User: The target is 1-alkyl-2-acetylglycerophosphocholine esterase from Cyprinoidei: MADDRVTRVWIVGSSIIRRLYAHIREQGLDRNLGLRCSITWEGRGGRLWEQLLPVLRSLRAKASAPDILVIHLGGNSLCREGRSRLDFFQEMKTDLAEVLRLLPRTRLLFSSILPRLNWRGQTARSAYGVERRRRWLNRAVAGFLAERQMRCVRHSNIDLSHLSRDGVHLSTEGNELLLSNLREALQVTLEVRR

The starting design is a 91-residue minibinder: NEIQELAEQLAYLMDGFLKRMRRQGVDPDEAEKTYNELAGTDPNTEEFKEKARKLIKVLEKIKKEAEKDDDLMLIVNFIKAIIEVLKLLIQ

The two are predicted to dock like this:
Amino acid sequence: MADDRVTRVWIVGSSIIRRLYAHIREQGLDRNLGLRCSITWEGRGGRLWEQLLPVLRSLRAKASAPDILVIHLGGNSLCREGRSRLDFFQEMKTDLAEVLRLLPRTRLLFSSILPRLNWRGQTARSAYGVERRRRWLNRAVAGFLAERQMRCVRHSNIDLSHLSRDGVHLSTEGNELLLSNLREALQVTLEVRR
Amino acid sequence: NEIQELAEQLAYLMDGFLKRMRRQGVDPDEAEKTYNELAGTDPNTEEFKEKARKLIKVLEKIKKEAEKDDDLMLIVNFIKAIIEVLKLLIQ
Repeated sequence: MADDRVTRVWIVGSSIIRRLYAHIREQGLDRNLGLRCSITWEGRGGRLWEQLLPVLRSLRAKASAPDILVIHLGGNSLCREGRSRLDFFQEMKTDLAEVLRLLPRTRLLFSSILPRLNWRGQTARSAYGVERRRRWLNRAVAGFLAERQMRCVRHSNIDLSHLSRDGVHLSTEGNELLLSNLREALQVTLEVRR
Repeated sequence: NEIQELAEQLAYLMDGFLKRMRRQGVDPDEAEKTYNELAGTDPNTEEFKEKARKLIKVLEKIKKEAEKDDDLMLIVNFIKAIIEVLKLLIQ
């Protein structure tokens, strides 16, 4: 009997992750993306960055730590009134450092915040600032993680033209790109030994 | 400055808009040509404002036809966003 332990992956995110999983199911695709791993899909509509640690503590209370954690959060928290990008980045760094302490053997992947045509509560004048904040935060988090040999999943192949009619969620084509990007990042991570 | 930031936002929105039009088989040529003429013009001139008003008219024609088709609603939403930026650049 071979001692083959299945690599455990958690994908934690907002409605973007929930809808990606729904897309996978609707298309009849493998929930483990054709990879040698077991993926737990934890997407929830409206999930905020601030809910990351509570969700992880809840999951951890019910199951062993994952080998790989993918985080796709931040888009719903980007426009919080009164919080500068620097303050949000400091909160994200603090929370990510706590994730690494809580899950010391887990490989972390941060899935970059996606563009939106519509940002809740934003005018035409303010929407450019949100897009610049999104790009800045993605780069800043990538730098923070790179210093710790952790990865960021970039979505440079996903732009505004890949959105659905609501200007927020991904179209079918956008979901296929997100799926491909996450699969490729997981494949690379699985190929790198611990 | 604000004008440069609005011009950058306009370019960003136009890029996504034109890509979406091509993907859905909606002819982008008039909007693209009109935008390229605008983008090549000094934004501190009346010539720029005239070209921005021309682009608004082109976009309103596209929006009116696109609104008839649920599959084109992202294009409609792009046009709404772009026109809002153009109006700020004209003021």

Where do they meet?

Expert: Binder helices 1 and 4 face a target helix bearing Arg125 and Tyr128, and loops around Leu117 and Asp159 to Arg165. Residues numbered above 100 are the target's, and the others named here are the binder's. All structures and effects on binding are computed rather than measured.

User: The first trial is L88D, in helix 4, where Leu88 rests against Arg125. Is it true that predicted binding is unaffected?

Expert: No, it drops. Asp88 makes no lasting target contact, despite the nearby positive charge. Nonpolar packing against arginine's hydrocarbon stem probably suits this position better. The starting design remains the running best.

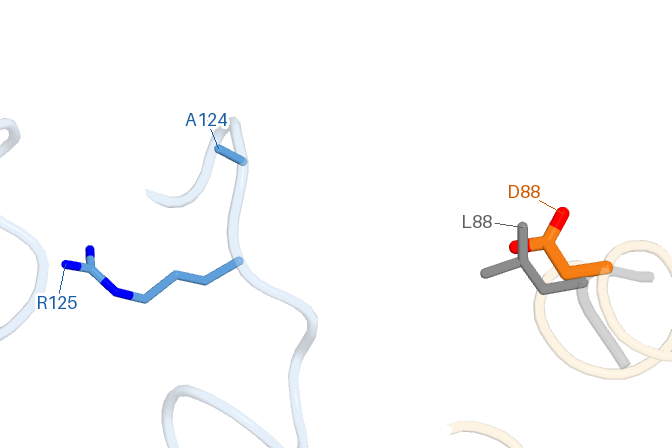
L88D near Ala124 and Arg125, with the old side chain gray, the new one orange and target residues blue. Here and below, any dashes link polar atoms that lie close in one sampled model; only those that persist from model to model count as bonds in the text.

User: Glu2, in helix 1, forms a salt bridge with Arg125. True or false: relative to the running best, E2R would favor binding.

Expert: False; predicted binding falls sharply. Arg2 has no stable partner, and a new bridge from Arg23 to Glu173 does not compensate. Losing the charge pair with Arg125 is the likely cost.

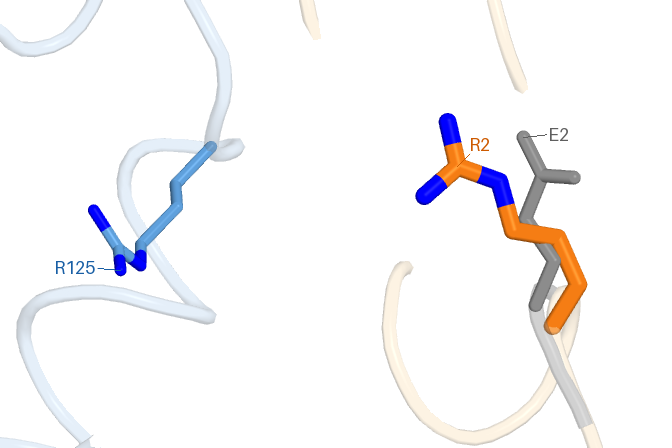
E2R beside the target's Arg125.

User: Gly16, in helix 1, grazes Leu160 and Ser161. Is binding preserved, improved, or reduced following G16L?

Expert: Reduced, in the prediction. Leu16 lies against Asp159 and Leu160, while Phe78 loses Ser161 and Lys19 gains it. The added bulk may shift how the binder sits on this loop.

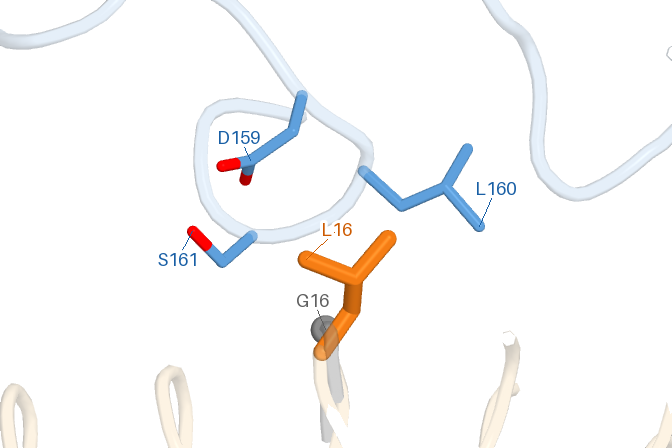
G16L with the target's Asp159, Leu160 and Ser161.

User: Ile3, in helix 1, has no lasting target contact. Does I3M improve complementarity at the interface?

Expert: No, modelled binding is about the same. Met3 also stays clear of the target, which probably explains the tolerance.

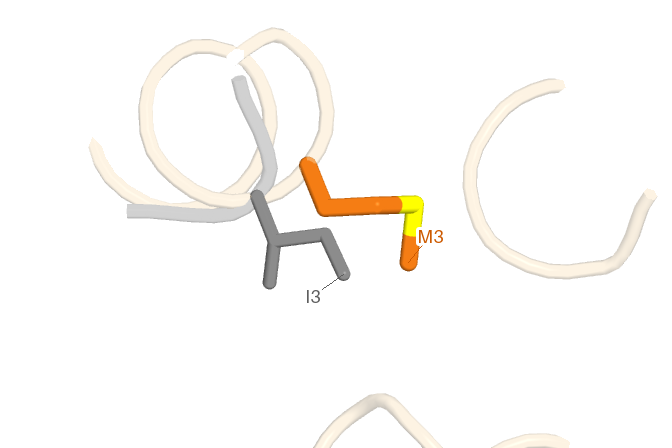
I3M, with no target residue near enough to draw.

User: In helix 4, Val85 skims Ala124 and Leu88 meets Arg125. Is V85I+L88A predicted to be the better binder?

Expert: Yes, predicted better, and it becomes the running best. Ile85 and Ala88 both nestle against Arg125, while Glu84 and Arg20 gain hydrogen bonds to the backbones of Ala124 and Leu163, respectively. Redistributing nonpolar bulk may seat the helix better, but neither substitution can be credited alone.

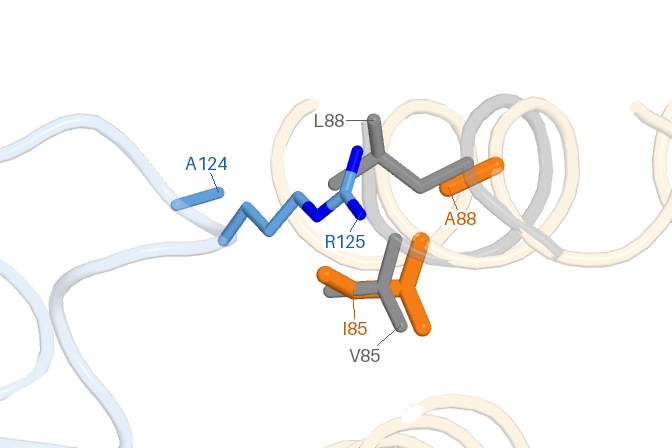
V85I+L88A beside the target's Ala124 and Arg125.

User: Glu5, in helix 1, pairs with Arg132, and Glu84 hydrogen-bonds to the backbone of Ala124 and Arg125. Is it true that E5Q+E84Q would leave binding unaffected?

Expert: No, predicted binding drops steeply. Gln5 loses the salt bridge, and Gln84 holds only Ala124. Removing negative charge near two target arginines plausibly hurts, though each substitution's share is unknown.

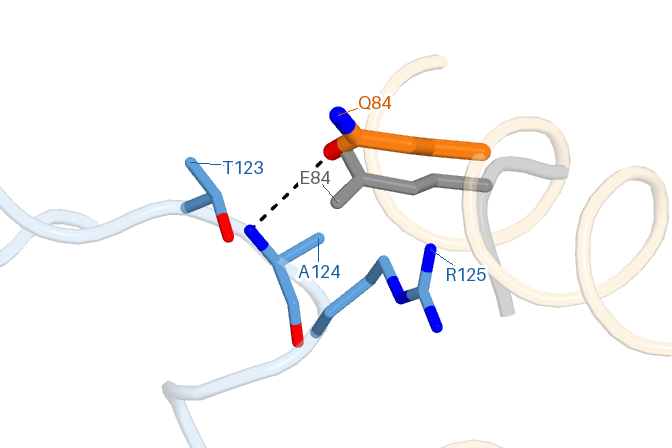
E84Q with the target's Thr123, Ala124 and Arg125.

User: Leu13, in helix 1, lightly touches Leu117 and Leu160. True or false: L13D would favor binding.

Expert: False; it is predicted to disfavor binding strongly. Asp13 touches the same leucines just as lightly, but Gln9 and Tyr12 lose contacts with the target helix. A charge in these greasy surroundings is probably costly.

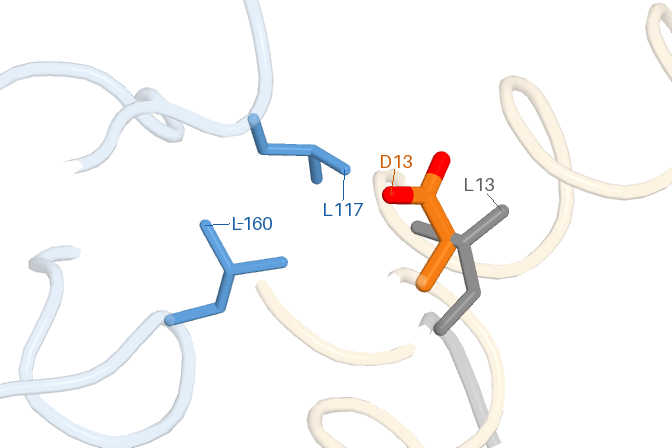
L13D near the target's Leu117 and Leu160.

User: Ala81, in helix 4, brushes Leu117 and Ala124. Is binding preserved, improved, or reduced following A81S?

Expert: Preserved, as modelled. Ser81 keeps both faint contacts and seems small enough to fit. The running best retains alanine.

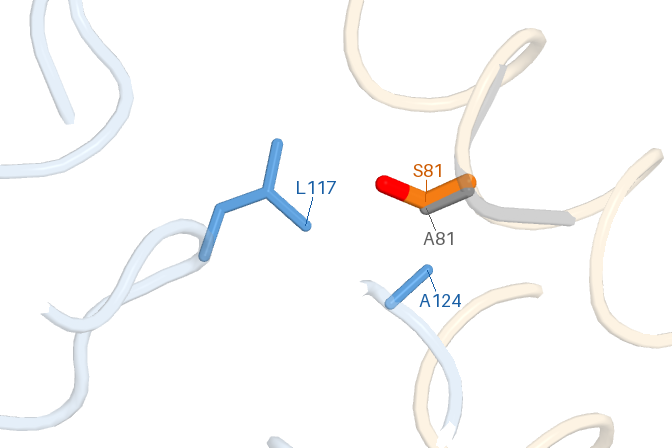
A81S near the target's Leu117 and Ala124.

User: Glu2 pairs with Arg125, and Arg23, further along helix 1, hydrogen-bonds to Ser161 and His162. Does E2P+R23Y improve complementarity?

Expert: No, computed binding worsens greatly. Pro2 loses the salt bridge, and Tyr23 leaves both loop partners to hydrogen-bond and pack with Glu173. Either loss could be responsible.

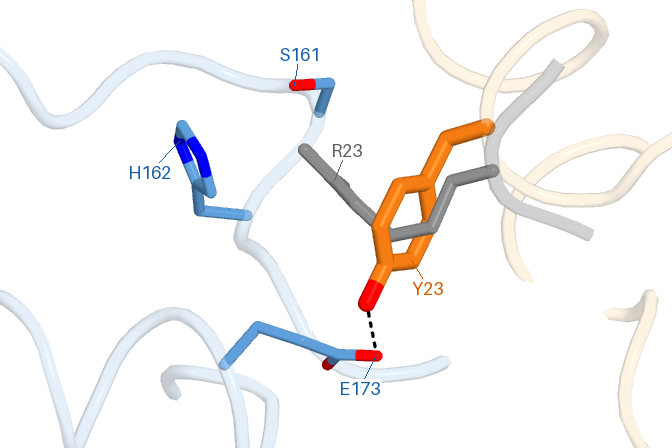
R23Y with the target's Ser161, His162 and Glu173.

User: Met73, in helix 4, leans on Arg165. Is M73Y predicted to be the better binder?

Expert: No, predicted comparable, so methionine stays. Tyr73 covers the same arginine, and its ring apparently adds little.

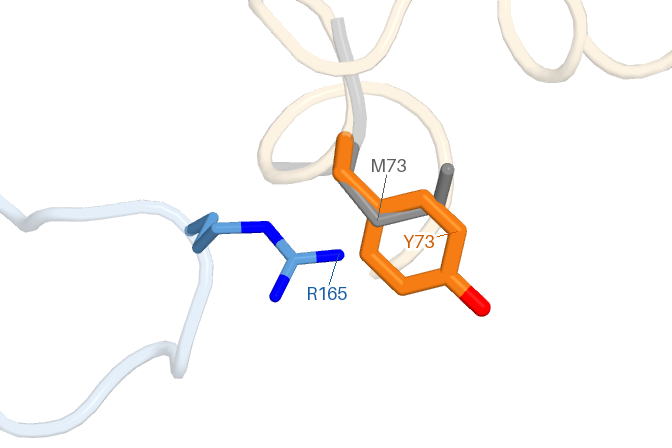
M73Y beside the target's Arg165.

User: Is it true that R23E, replacing the arginine bonded to Ser161 and His162, would leave binding unaffected?

Expert: No, a large drop is predicted. Glu23 loses those hydrogen bonds and sits near the like-charged Glu173, while Arg20 releases Leu163. Lost loop bonds, also seen with tyrosine here, are a likely cause, perhaps compounded by repulsion.

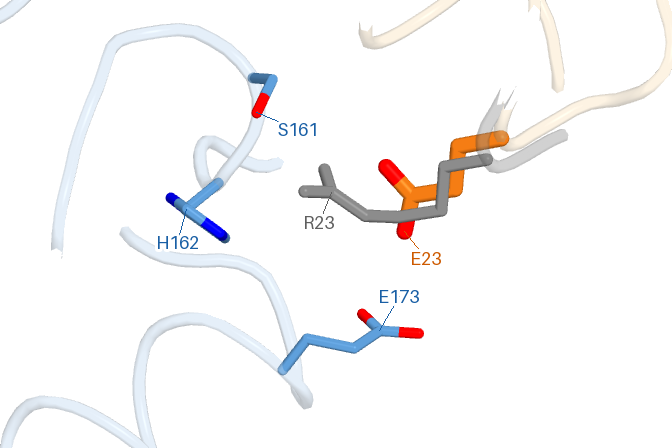
R23E with the target's Ser161, His162 and Glu173.

User: Gln9, in helix 1, hydrogen-bonds to Ala124's backbone and contacts Arg125 and Tyr128. True or false: Q9Y would favor binding.

Expert: True, by prediction, and Q9Y joins the running best. Tyr9 lies against Ala127, Tyr128 and Glu131. Glu5 and Leu6 also engage Tyr128, while Tyr12 lets go of it. A broad ring covering the target helix seems to outweigh the lost backbone bond.

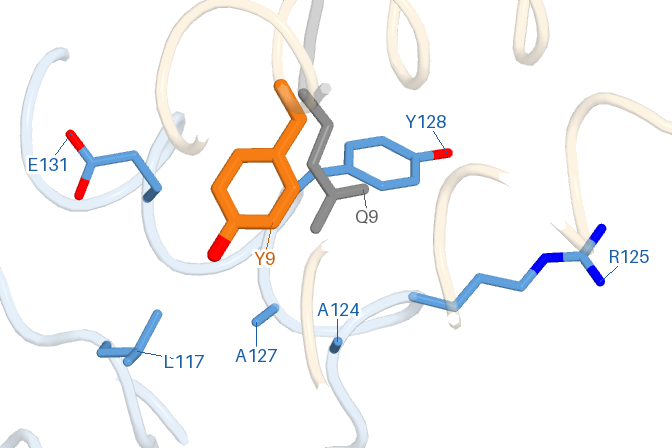
Q9Y with target residues including Ala124, Arg125, Ala127, Tyr128 and Glu131.

User: Phe78, in helix 4, presses against Leu117 and Leu160. Is binding preserved, improved, or reduced following F78S?

Expert: Predicted binding is reduced. Ser78 scarcely reaches Leu117 and misses Leu160, probably leaving this hydrophobic patch poorly covered.

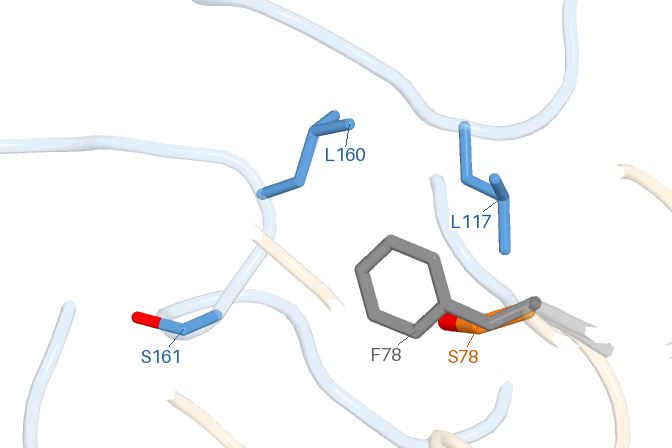
F78S with the target's Leu117, Leu160 and Ser161.

User: Leu13 sits at the edge of those same leucines. Does L13Q improve complementarity?

Expert: No, modelled binding is much worse. Gln13 keeps the marginal contacts, but Glu5 loses its hydrogen bond to Tyr128, and Leu6 and Tyr9 lose some packing. Since neutral glutamine and charged aspartate both hurt, leucine's nonpolar character may support the packing of helix 1.

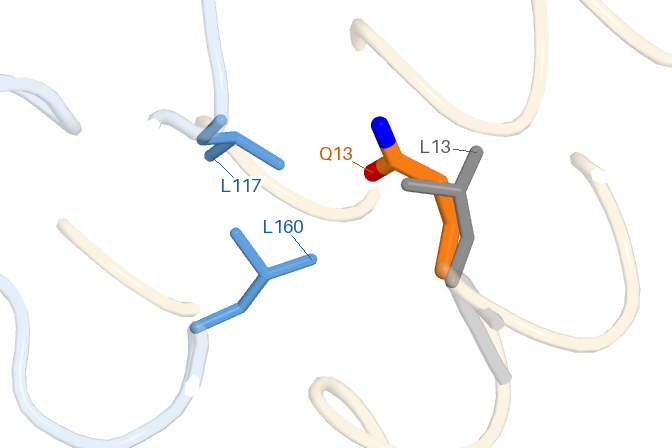
L13Q near the target's Leu117 and Leu160.

User: Asn77, in helix 4, hydrogen-bonds to Arg165's backbone. Is N77A predicted to be the better binder?

Expert: No, predicted comparable, and asparagine stays. Ala77 loses the bond and only grazes Leu117. That bond may gain little over bonding to water.

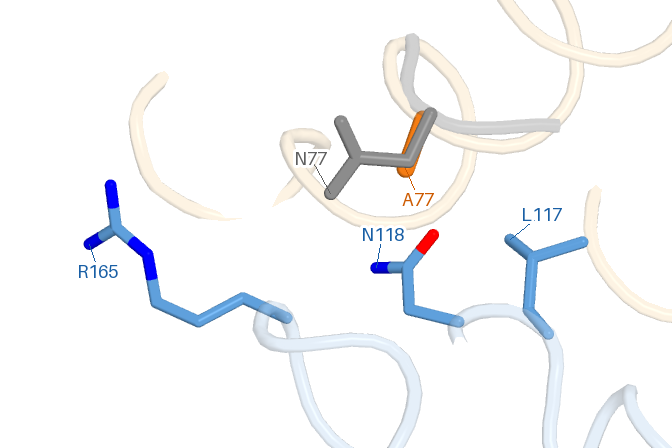
N77A with the target's Leu117, Asn118 and Arg165.

User: With Asn77 bonded to Arg165 and Ala88 against Arg125, is it true that N77D+A88P would leave binding unaffected?

Expert: Yes, essentially unaffected in the prediction, so neither is kept. Asp77 hydrogen-bonds to Asn118 instead, and Pro88 still meets Arg125. Both seem tolerated, although opposing effects could cancel.

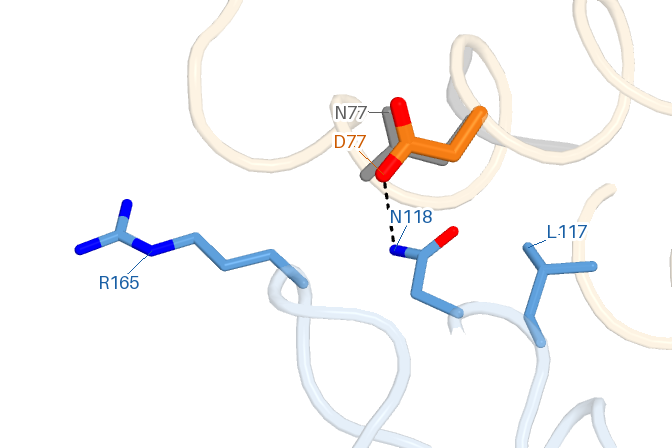
N77D with the target's Leu117, Asn118 and Arg165.

User: Which design is best overall?

Expert: The one carrying Q9Y+V85I+L88A, which has a confidently modelled interface and is predicted to bind far better than the start: NEIQELAEYLAYLMDGFLKRMRRQGVDPDEAEKTYNELAGTDPNTEEFKEKARKLIKVLEKIKKEAEKDDDLMLIVNFIKAIIEILKALIQ

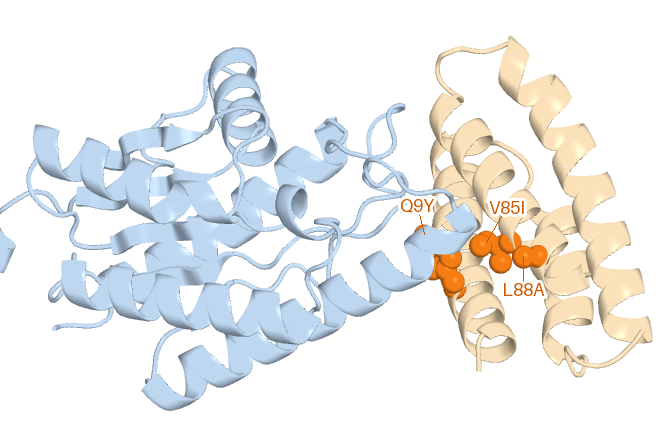
The final complex, with the target pale blue, the binder pale orange and the Q9Y+V85I+L88A side chains as orange spheres.

User: What does this target want from a binder?

Expert: Along the target helix, the predictions favor an aromatic Tyr9 against Tyr128, an acidic Glu2 for Arg125, and the nonpolar pair Ile85 and Ala88 beside that arginine. They also favor keeping Glu5 and Glu84, tested only together. At the loops, they favor hydrophobic Phe78 and Leu13 by Leu117 and Leu160, a tiny Gly16, and Arg23 hydrogen-bonding to Ser161 and His162.

Binder positions 3, 73, 77 and 81 tolerate the substitutions tried. The predictions argue against polar side chains at 13 or 78, bulk at 16, aspartate at 88, and charge reversal at 2 or 23.